# Mutating a minibinder against a Jonquetella methyltransferase

The target was methylated-DNA--protein-cysteine methyltransferase from Jonquetella.

Target sequence: MSGPVLLRRVDAGPFPLLVGEEDGKLVKVGFPGELGNVVQGPDTPLLRETARQLRAYFSRRLKVFDLPLAFSGTPFQLQVWEALRLVPWGKTVTYSELARRTARPKAARAVGNAMAANPLVIVIPCHRVVLSDGRLGQFGGGAAMKQFLLANEGVLFQLPRSGGGSRRVLQ

Starting binder sequence: NGSLPKDPKLRIETMMELHPSAVPWLLEQIKILIEEGEDAPFSAKELAYIAKILILLAEEIMEDYRKYVQ

Predicted structure:
């Protein structure tokens, strides 16, 4: 019988994140928009280690997370999320390239939907998926967050010019 | 999930949580760059790029604010 989900706000360095543990496994990493009115649960060894690895990631001392994960979803969601875990730090793939790594190789739109449902942001690196024309693509944490995560990994996108140029808005 | 809210006030509040936390982090990275030079985790170019991201986020917040007050 599973125990309760333990939720906490953690300081990842550049911003707080929501993290969640169930039965000794990490089950949730959420962007700041999910923090809301979350009541802080107890501190645990896993949540401390998760925070340590997130801080290490944002200081570029960690490129591969090593945490016990549990996540559930449809068979297709699981395929997308497992394929995402194989995209290395500092690399990107397109939605179509990722779809070809699933049992539904032509389902790029469905890949986008599965990525929006990602329960473990950053750790399952949905920010590494971009459009084939080099544009950023949609992202649940917003365009600034995706660009920040990619910049943390040395991947710099062309930014829009202020004051009247075309802007890429990924809201 | 991790989506930004569609309501402009909630979007502003969410984005403001990102922006204030990231500025102290950015200043810390700049301090590390001054102290460690080429051994620092981030280059000056990378930190300038991140600063531009934060400026664009502030512009996005102001655009949402205009929509909220109309």
């Amino acid at each position: 019988m599973s125990g309760p989900v333990l939720l906490r706000r953690v300081d990842a360095g550049p911003f707080p994140l929501l993290v969640g543990e169930e039965d000794g496994k990490l089950v949730k990493v959420g962007f700041p928009g999910e923090l809301g009115n979350v009541v802080q649960g107890p501190d645990t060894p896993l949540l401390r280690e998760t925070a340590r690895q997130l801080r290490a990631y944002f200081s570029r001392r960690l490129k591969v997370f090593d945490l016990p994960l549990a996540f559930s979803g449809t068979p297709f969601q699981l395929q997308v999320w497992e394929a995402l875990r194989l995209v290395p730090w500092g690399k990107t793939v397109t939605y179509s390239e990722l779809a070809r790594r699933t049992a539904r190789p032509k389902a790029a739109r469905a890949v986008g939907n599965a990525m929006a449902a990602n329960p473990l942001v950053i750790v399952i690196p949905c920010h590494r998926v971009v459009l084939s024309d080099g544009r950023l693509g949609q992202f649940g944490g917003g365009a600034a967050m995706k660009q920040f995560l990619l910049a943390n990994e040395g991947v710099l996108f062309q930014l829009p010019r202020s004051g009247g140029g075309s802007r890429r808005v990924l809201q | 999930n991790g989506s930004l809210p569609k309501d402009p006030k909630l979007r502003i509040e969410t984005m403001m949580e990102l922006h204030p936390s990231a500025v102290p982090w950015l200043l810390e990275q700049i301090k590390i760059l001054i102290e460690e030079g080429e051994d620092a985790p981030f280059s000056a170019k990378e930190l300038a790029y991140i600063a531009k991201i934060l400026i664009l986020l502030a512009e996005e917040i102001m655009e949402d604010y205009r929509k909220y007050v109309q």

All structures and effects on binding described here were computed, and none has been checked by experiment.

Trial 1. Glu38Pro had essentially no predicted effect and was not kept. Neither side chain made lasting contact with the target from this binder loop. Elsewhere, binder Glu59 lost its hydrogen bond to target Ser162, at no evident cost.

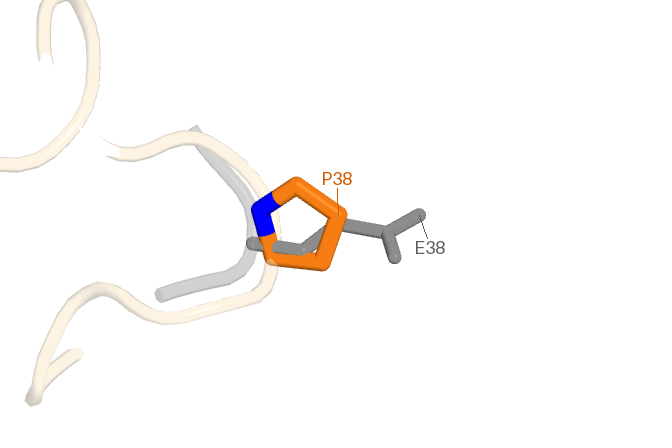
Glu38Pro, with the old side chain gray and the new one orange; target residues, blue in the close-ups, are too distant to appear here. Throughout, dashed lines are the polar contacts of just the one model drawn; the text follows the consensus of the predictions, so the two can differ.

Trial 2. Arg11Glu+Phe42Leu+Ile50Leu came out far behind in the prediction and was discarded. The variant could not be placed reliably on the target. In the working design, binder Arg11 had no stable contact, loop residue Phe42 lay against target Arg60 and Asn152, and Ile50 in helix 2 met target Phe148 and Ala151. Reshaping these two hydrophobic contacts may have spoiled the fit, though no single mutation could be blamed.

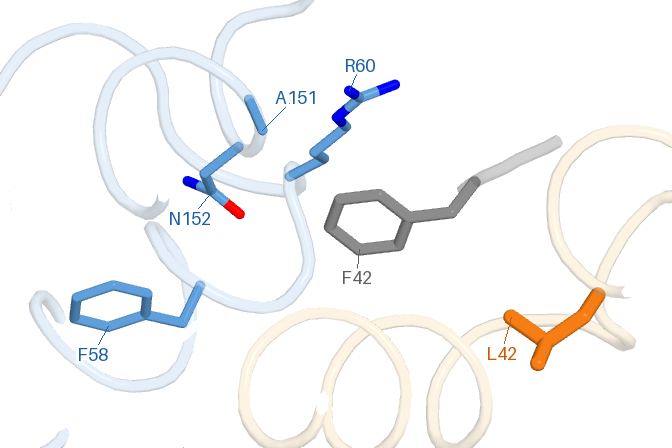
Phe42Leu, overlaid on the working design's pose, with target Phe58, Arg60, Ala151 and Asn152.

Trial 3. The predicted effect of Ser3Gly was neutral, so serine stayed. Both residues only grazed target Gly140, suggesting that this side chain in the binder's N-terminal loop contributed little. The bond between binder Glu59 and target Ser162 again disappeared.

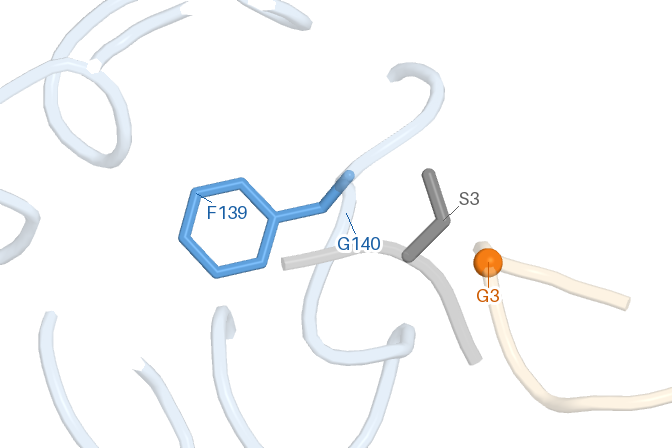
Ser3Gly near target Phe139 and Gly140.

Trial 4. Ile53Val came out level in the prediction and was not adopted. In binder helix 2, isoleucine had touched target Ala144, Gln147 and Leu159, whereas the shorter valine met Gln147 and Phe148. Binder Leu54 also reached target Phe148, while binder Leu4 lost target Gly142. One set of nonpolar contacts seems to have substituted for another.

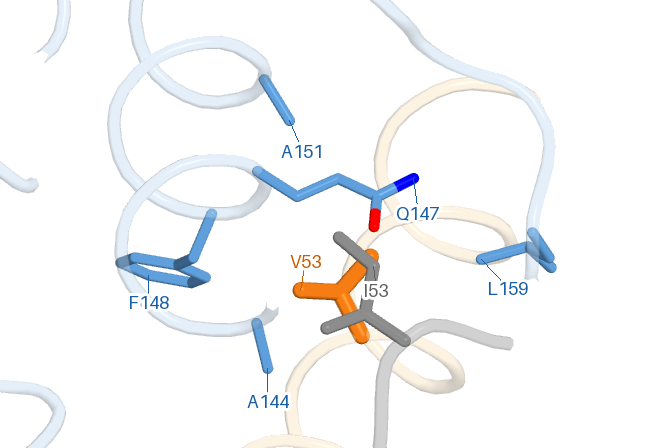
Ile53Val among target Ala144, Gln147, Phe148, Ala151 and Leu159.

Trial 5. Leu56Val made no appreciable difference to the prediction, and the working design was unchanged. Leucine in binder helix 2 had rested against target Leu159 and Pro160, but valine only brushed Pro160. Binder Glu59 also released target Ser162. These contacts with the target's C-terminal loop appeared to carry little weight.

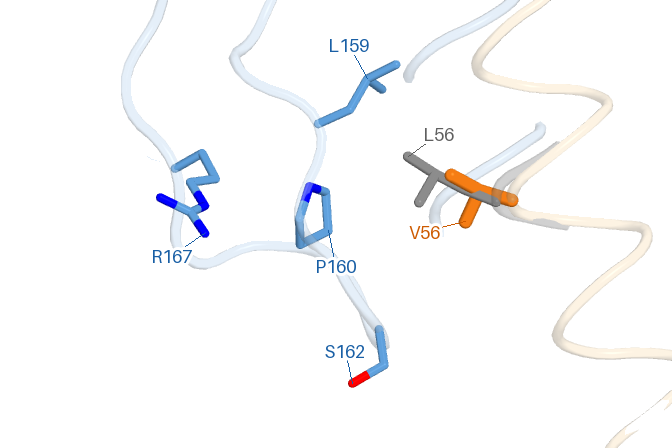
Leu56Val beside target Leu159, Pro160 and Ser162.

Trial 6. Gly2Asn+Pro20Glu+Ala40Gly came out ahead in the prediction and became the working design. Binder Gly2 had skimmed target Glu34, Gly140 and Gly141, and asparagine instead lightly touched Phe31, Ala116 and Cys126. Binder positions 20 and 40 made no persistent contact before or after, and Leu57 lost target Ala144. These contacts did not explain the gain. Removing a proline from helix 1 or freeing the loop at position 40 might have helped the binder's shape, but neither was tried alone.

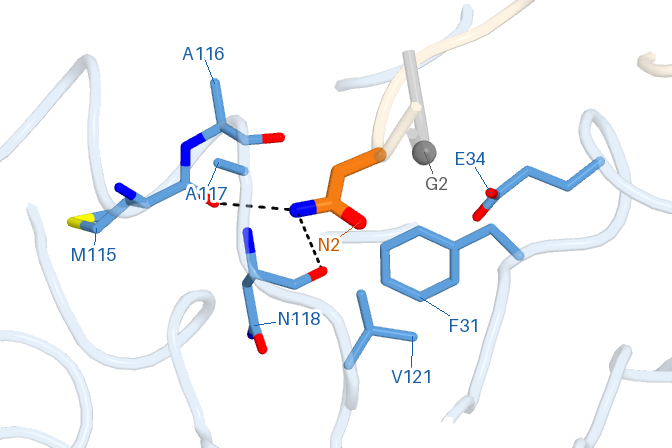
Gly2Asn with nearby target residues, including Phe31, Glu34, Ala116, Asn118 and Val121.

Trial 7. With Ile30Leu the predicted effect was negligible, and isoleucine was retained. This position in binder helix 1 had no regular target partner with either of the two similar side chains. Binder Leu57 regained target Ala144 without apparent benefit.

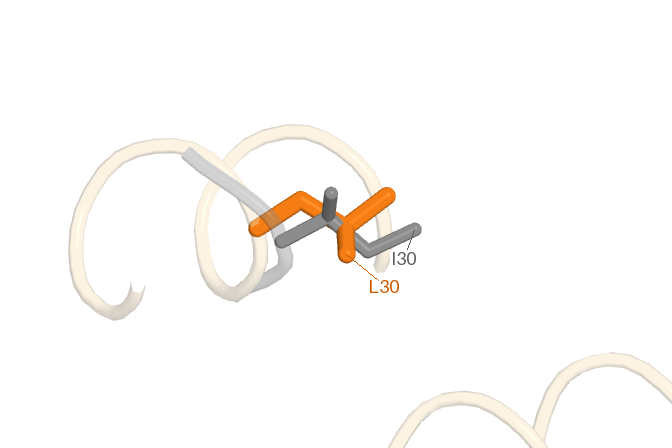
Ile30Leu, with no target residue near enough to be shown.

Trial 8. Glu59Leu came out neither ahead nor behind in the prediction and was set aside. The glutamate in binder helix 2 had hydrogen-bonded to target Ser162 and the backbone of Gly163, which leucine's side chain could not do. Binder Ile53 and Leu56 also lost target Leu159 and Ser162, respectively, while Leu57 regained Ala144. Water competes well for exposed polar groups, which may be why the hydrogen bonds were expendable.

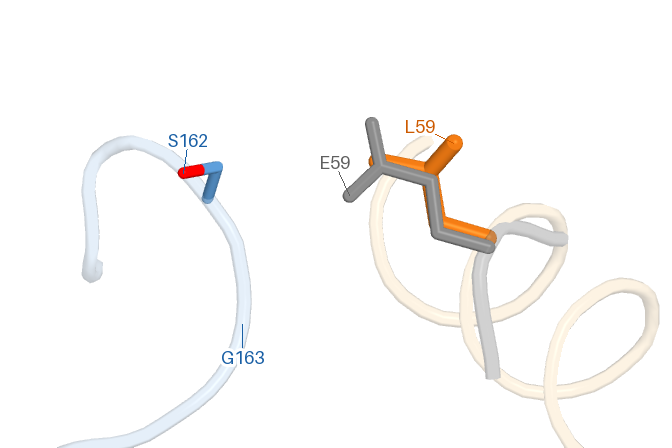
Glu59Leu next to target Ser162 and Gly163.

Trial 9. Ala22Met had a positive predicted effect and was carried into the working design. Alanine in binder helix 1 had offered only a backbone hydrogen bond to target Pro14. Methionine kept that bond and extended its side chain against Pro14, Phe15 and Phe148. Binder Ile53 and Leu57 gained target Phe148 and Ala144, respectively, although the salt bridge from binder Glu17 to target Arg9 was lost. The long, flexible side chain probably filled a hydrophobic space that alanine had left open.

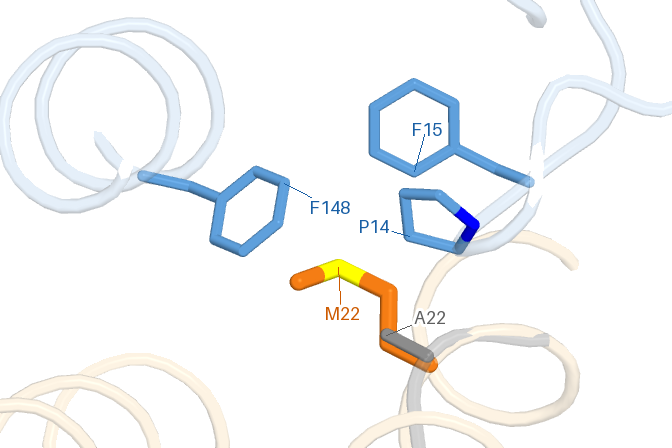
Ala22Met with target Pro14, Phe15 and Phe148.

Trial 10. The predicted effect of Leu57Tyr was strongly negative, so leucine remained. Tyrosine preserved the contact from binder helix 2 to target Ala144 and added a hydrogen bond to the backbone of target Met145. The bridge between binder Glu17 and target Arg9 also returned. These gains could not account for the result. Possibly the ring was too bulky so close to the target helix, or its hydroxyl was costly to bury.

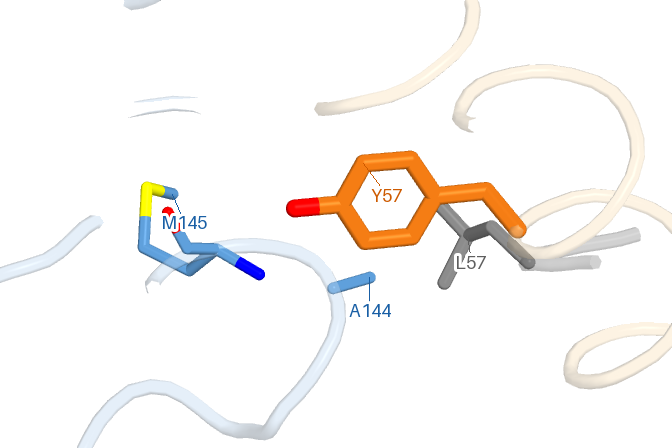
Leu57Tyr beside target Ala144 and Met145.

Trial 11. Met22Leu+Glu46Lys+Leu56Lys came out behind in the prediction and was dropped. Binder Leu22 still met target Phe15 and Phe148 but lost both the packing and the backbone bond with Pro14. In helix 2, Lys46 replaced a salt bridge to target Arg60 with a close approach of like charges. Lys56 gave up leucine's packing and only grazed target Pro160 and Arg161. Binder Ile53 also lost target Phe148. Repulsion and poorer hydrophobic fit were both plausible causes.

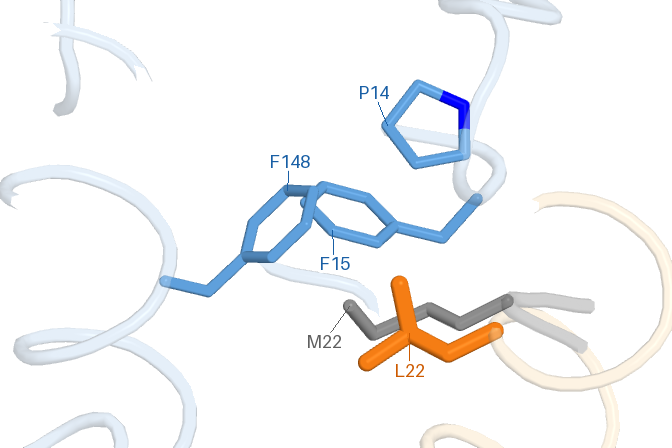
Met22Leu with target Pro14, Phe15 and Phe148.

Trial 12. Pro5Ser+Tyr49Phe+Lys52Arg left the prediction about where it was and was not taken forward. Binder position 5 lost a faint contact with target Gly33. In helix 2, Phe49 kept tyrosine's contacts with target Ala151, Leu156, Phe157 and Leu159, but not its hydrogen bond to the Phe157 backbone. Arg52 lay against target Leu159 as lysine had. Binder Leu4 lost its backbone bond to target Gly140 and its contact with Gly141. The ring at position 49 thus seemed able to serve without its hydroxyl.

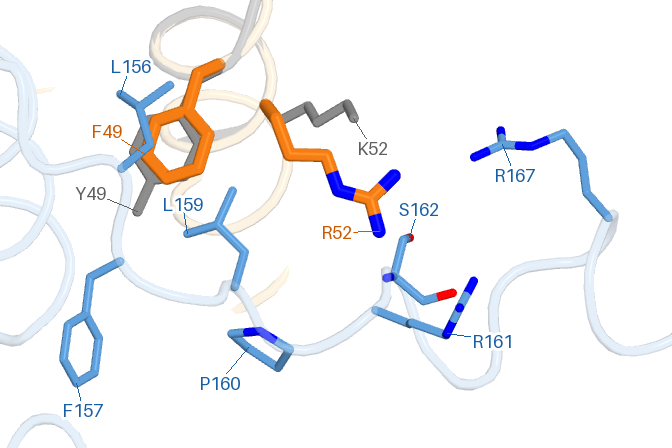
Tyr49Phe and Lys52Arg along the target loop containing Leu156, Phe157 and Leu159.

Trial 13. For Ser21Glu+Ile53Leu+Glu59Asp the predicted effect was negative, and the working design stood. In helix 1, Glu21 kept serine's contact with target Phe15 and added Pro16, putting a charge beside nonpolar groups. Binder Leu53 held target Gln147, Phe148 and Leu159 but lost Ala144, and the shorter Asp59 no longer reached target Ser162 or Gly163. Binder Met22 also stopped resting against target Pro14. Since Glu59Leu had been tolerated, the changes around positions 21, 22 and 53 were the likelier causes.

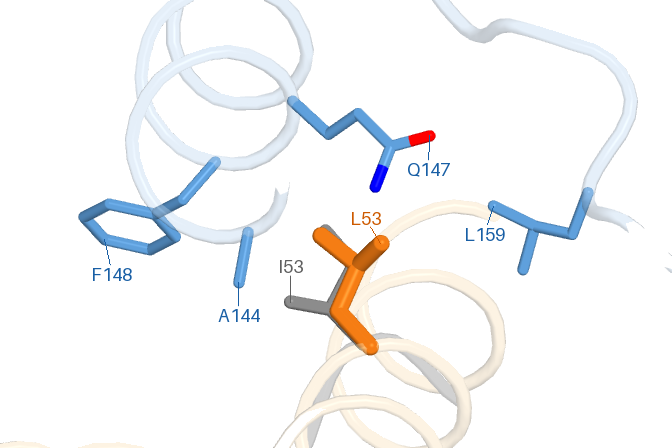
Ile53Leu among target Ala144, Gln147, Phe148 and Leu159.

Trial 14. Ser21Tyr+Trp25Leu+Phe42Gln fell far behind in the prediction and was not kept. No dependable binding arrangement emerged. Previously, binder Ser21 had touched target Phe15, Trp25 in helix 1 had covered target Gly13, Pro14 and Phe148, and Phe42 had met target Arg60 and Asn152. Removing two aromatic surfaces may have undone the interface, and the larger residue at position 21 may have crowded it.

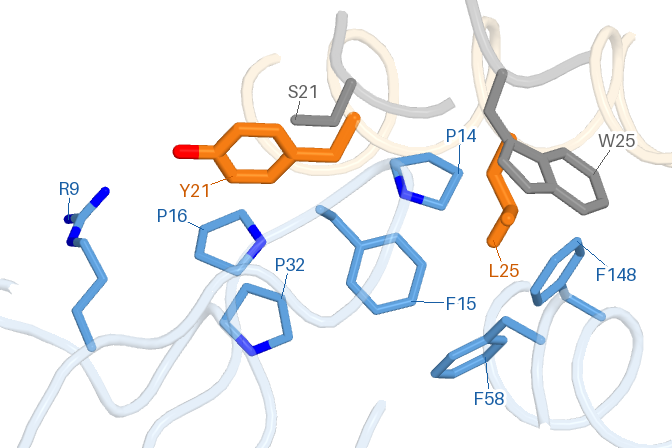
Trp25Leu and Ser21Tyr near target Pro14, Phe15, Pro16 and Phe148.

Trial 15. The prediction was essentially unchanged by Glu46Leu, and glutamate stayed. Leucine traded the salt bridge with target Arg60 for packing against Arg60 and Ala151, while binder Phe42 lost target Asn152. Nonpolar contact apparently compensated for the charge pair. This suggested that any harm from Lys46 in trial 11 had come from repulsion more than from the missing bridge.

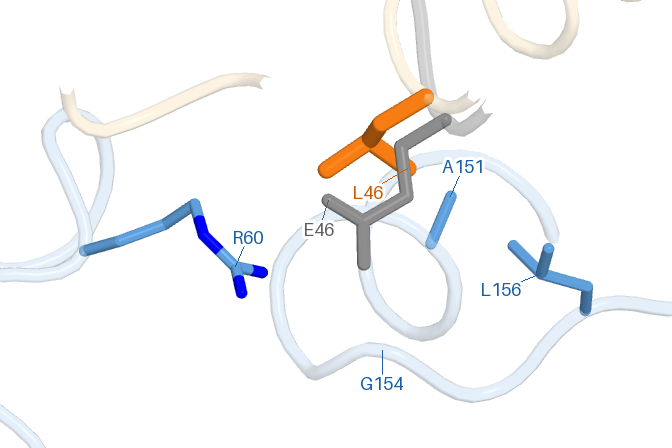
Glu46Leu with target Arg60, Ala151, Gly154 and Leu156.

Trial 16. Asn1Arg+Phe42Asp+Lys52Tyr had a strongly negative predicted effect and was discarded. The model gave no trustworthy placement, so the new contacts were unknown. Binder Asn1 had only brushed target Glu34, and Lys52 had leaned on target Leu159. Aspartate at position 42 might in principle have paired with target Arg60, but it lacked the broad ring that had lain against Arg60 and Asn152. That loss was a plausible but unproven cause.

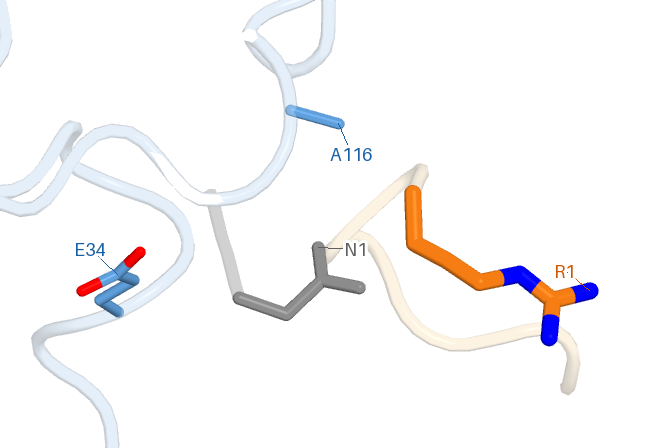
Asn1Arg, overlaid on the working design's pose, with target Glu34 and Ala116.

Trial 17. Ser3Gln+Phe42Gln+Ile53Asn came out far behind in the prediction, leaving the working design in place. Binder Gln3 met target Gly140 more fully than serine had. Gln42 stayed against target Arg60 and hydrogen-bonded to it and to Asn152. Asn53 still touched target Ala144 and bonded to its backbone and to Arg167, but lost Gln147, Phe148 and Leu159. The new hydrogen bonds apparently could not repay the loss of hydrophobic packing.

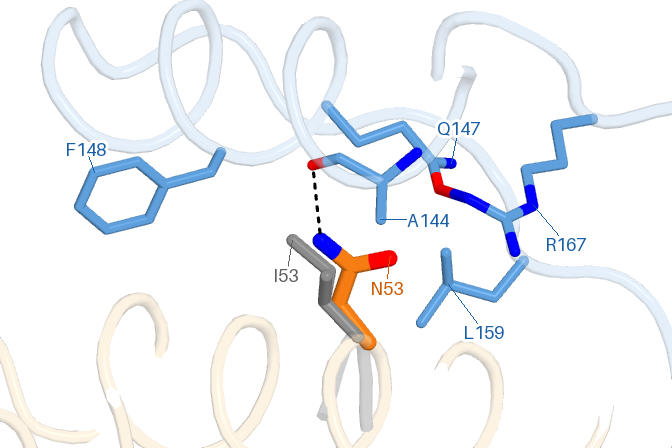
Ile53Asn with target Ala144, Gln147, Phe148, Leu159 and Arg167.

Trial 18. The predicted effect of Met22Phe+Phe42Val+Ile53Leu was strongly negative, and the mutations were not adopted. Binder Phe22 kept its interactions with target Pro14 but lost Phe15 and Phe148. Val42 retained only target Arg60, and Leu53 again lost target Ala144. The binder shifted, and although Glu17 regained target Arg9, Leu4 parted from target Gly140 and Gly141, and Leu18 from target Met145. All three replacements were hydrophobic, so shape probably mattered as well as chemistry.

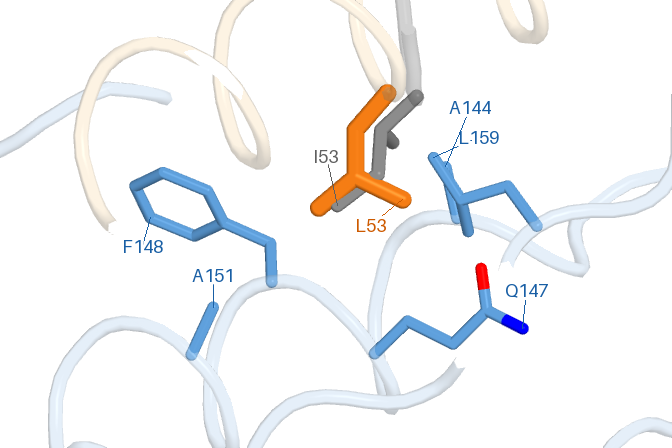
Ile53Leu among target Ala144, Gln147, Phe148, Ala151 and Leu159.

The best design was that of trial 9, carrying Gly2Asn+Pro20Glu+Ala22Met+Ala40Gly. It came out far ahead of the starting binder in the prediction, with a confidently modeled interface. In its final model, binder Asn2 hydrogen-bonded to the backbones of target Asn118 and Gly141 and touched Val121.

Final binder sequence: NNSLPKDPKLRIETMMELHESMVPWLLEQIKILIEEGEDGPFSAKELAYIAKILILLAEEIMEDYRKYVQ

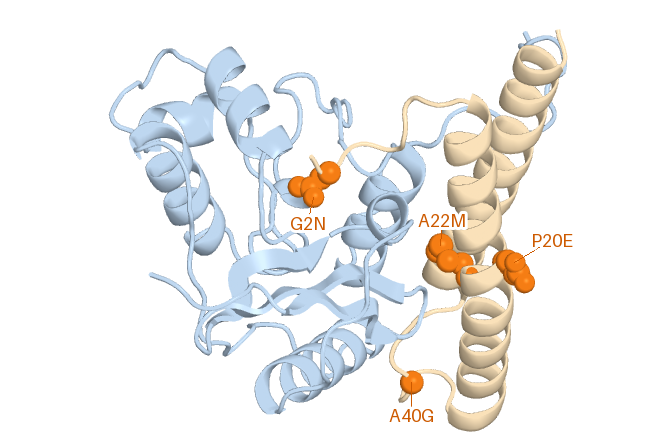
The final complex, with the target pale blue, the binder pale orange and the side chains that differ from the start as orange spheres.

For this target, the predictions favored well-fitted hydrophobic side chains over added hydrogen bonds. In binder helix 1, Leu18, Met22 and Trp25 covered the patch around target Pro14, Phe15 and Phe148. Methionine at position 22 was the only mutation to improve the prediction on its own, and neither leucine nor phenylalanine reproduced all its contacts. In helix 2, the favored residues were an aromatic at 49, isoleucine at 50, isoleucine or valine at 53 and leucine at 57, facing the target from Ala144 to Leu159. Phenylalanine was favored at loop position 42, against target Arg60 and Asn152. Every variant that replaced it fell far behind, although each also carried other mutations.

The predictions tolerated glutamate or leucine at binder position 46, valine at 56 and the loss of the hydrogen bonds from 59. They weighed most directly against tyrosine at 57. On the weaker evidence of combined mutations, they also disfavored a positive charge beside target Arg60, a polar residue at binder position 53 and the removal of binder Trp25.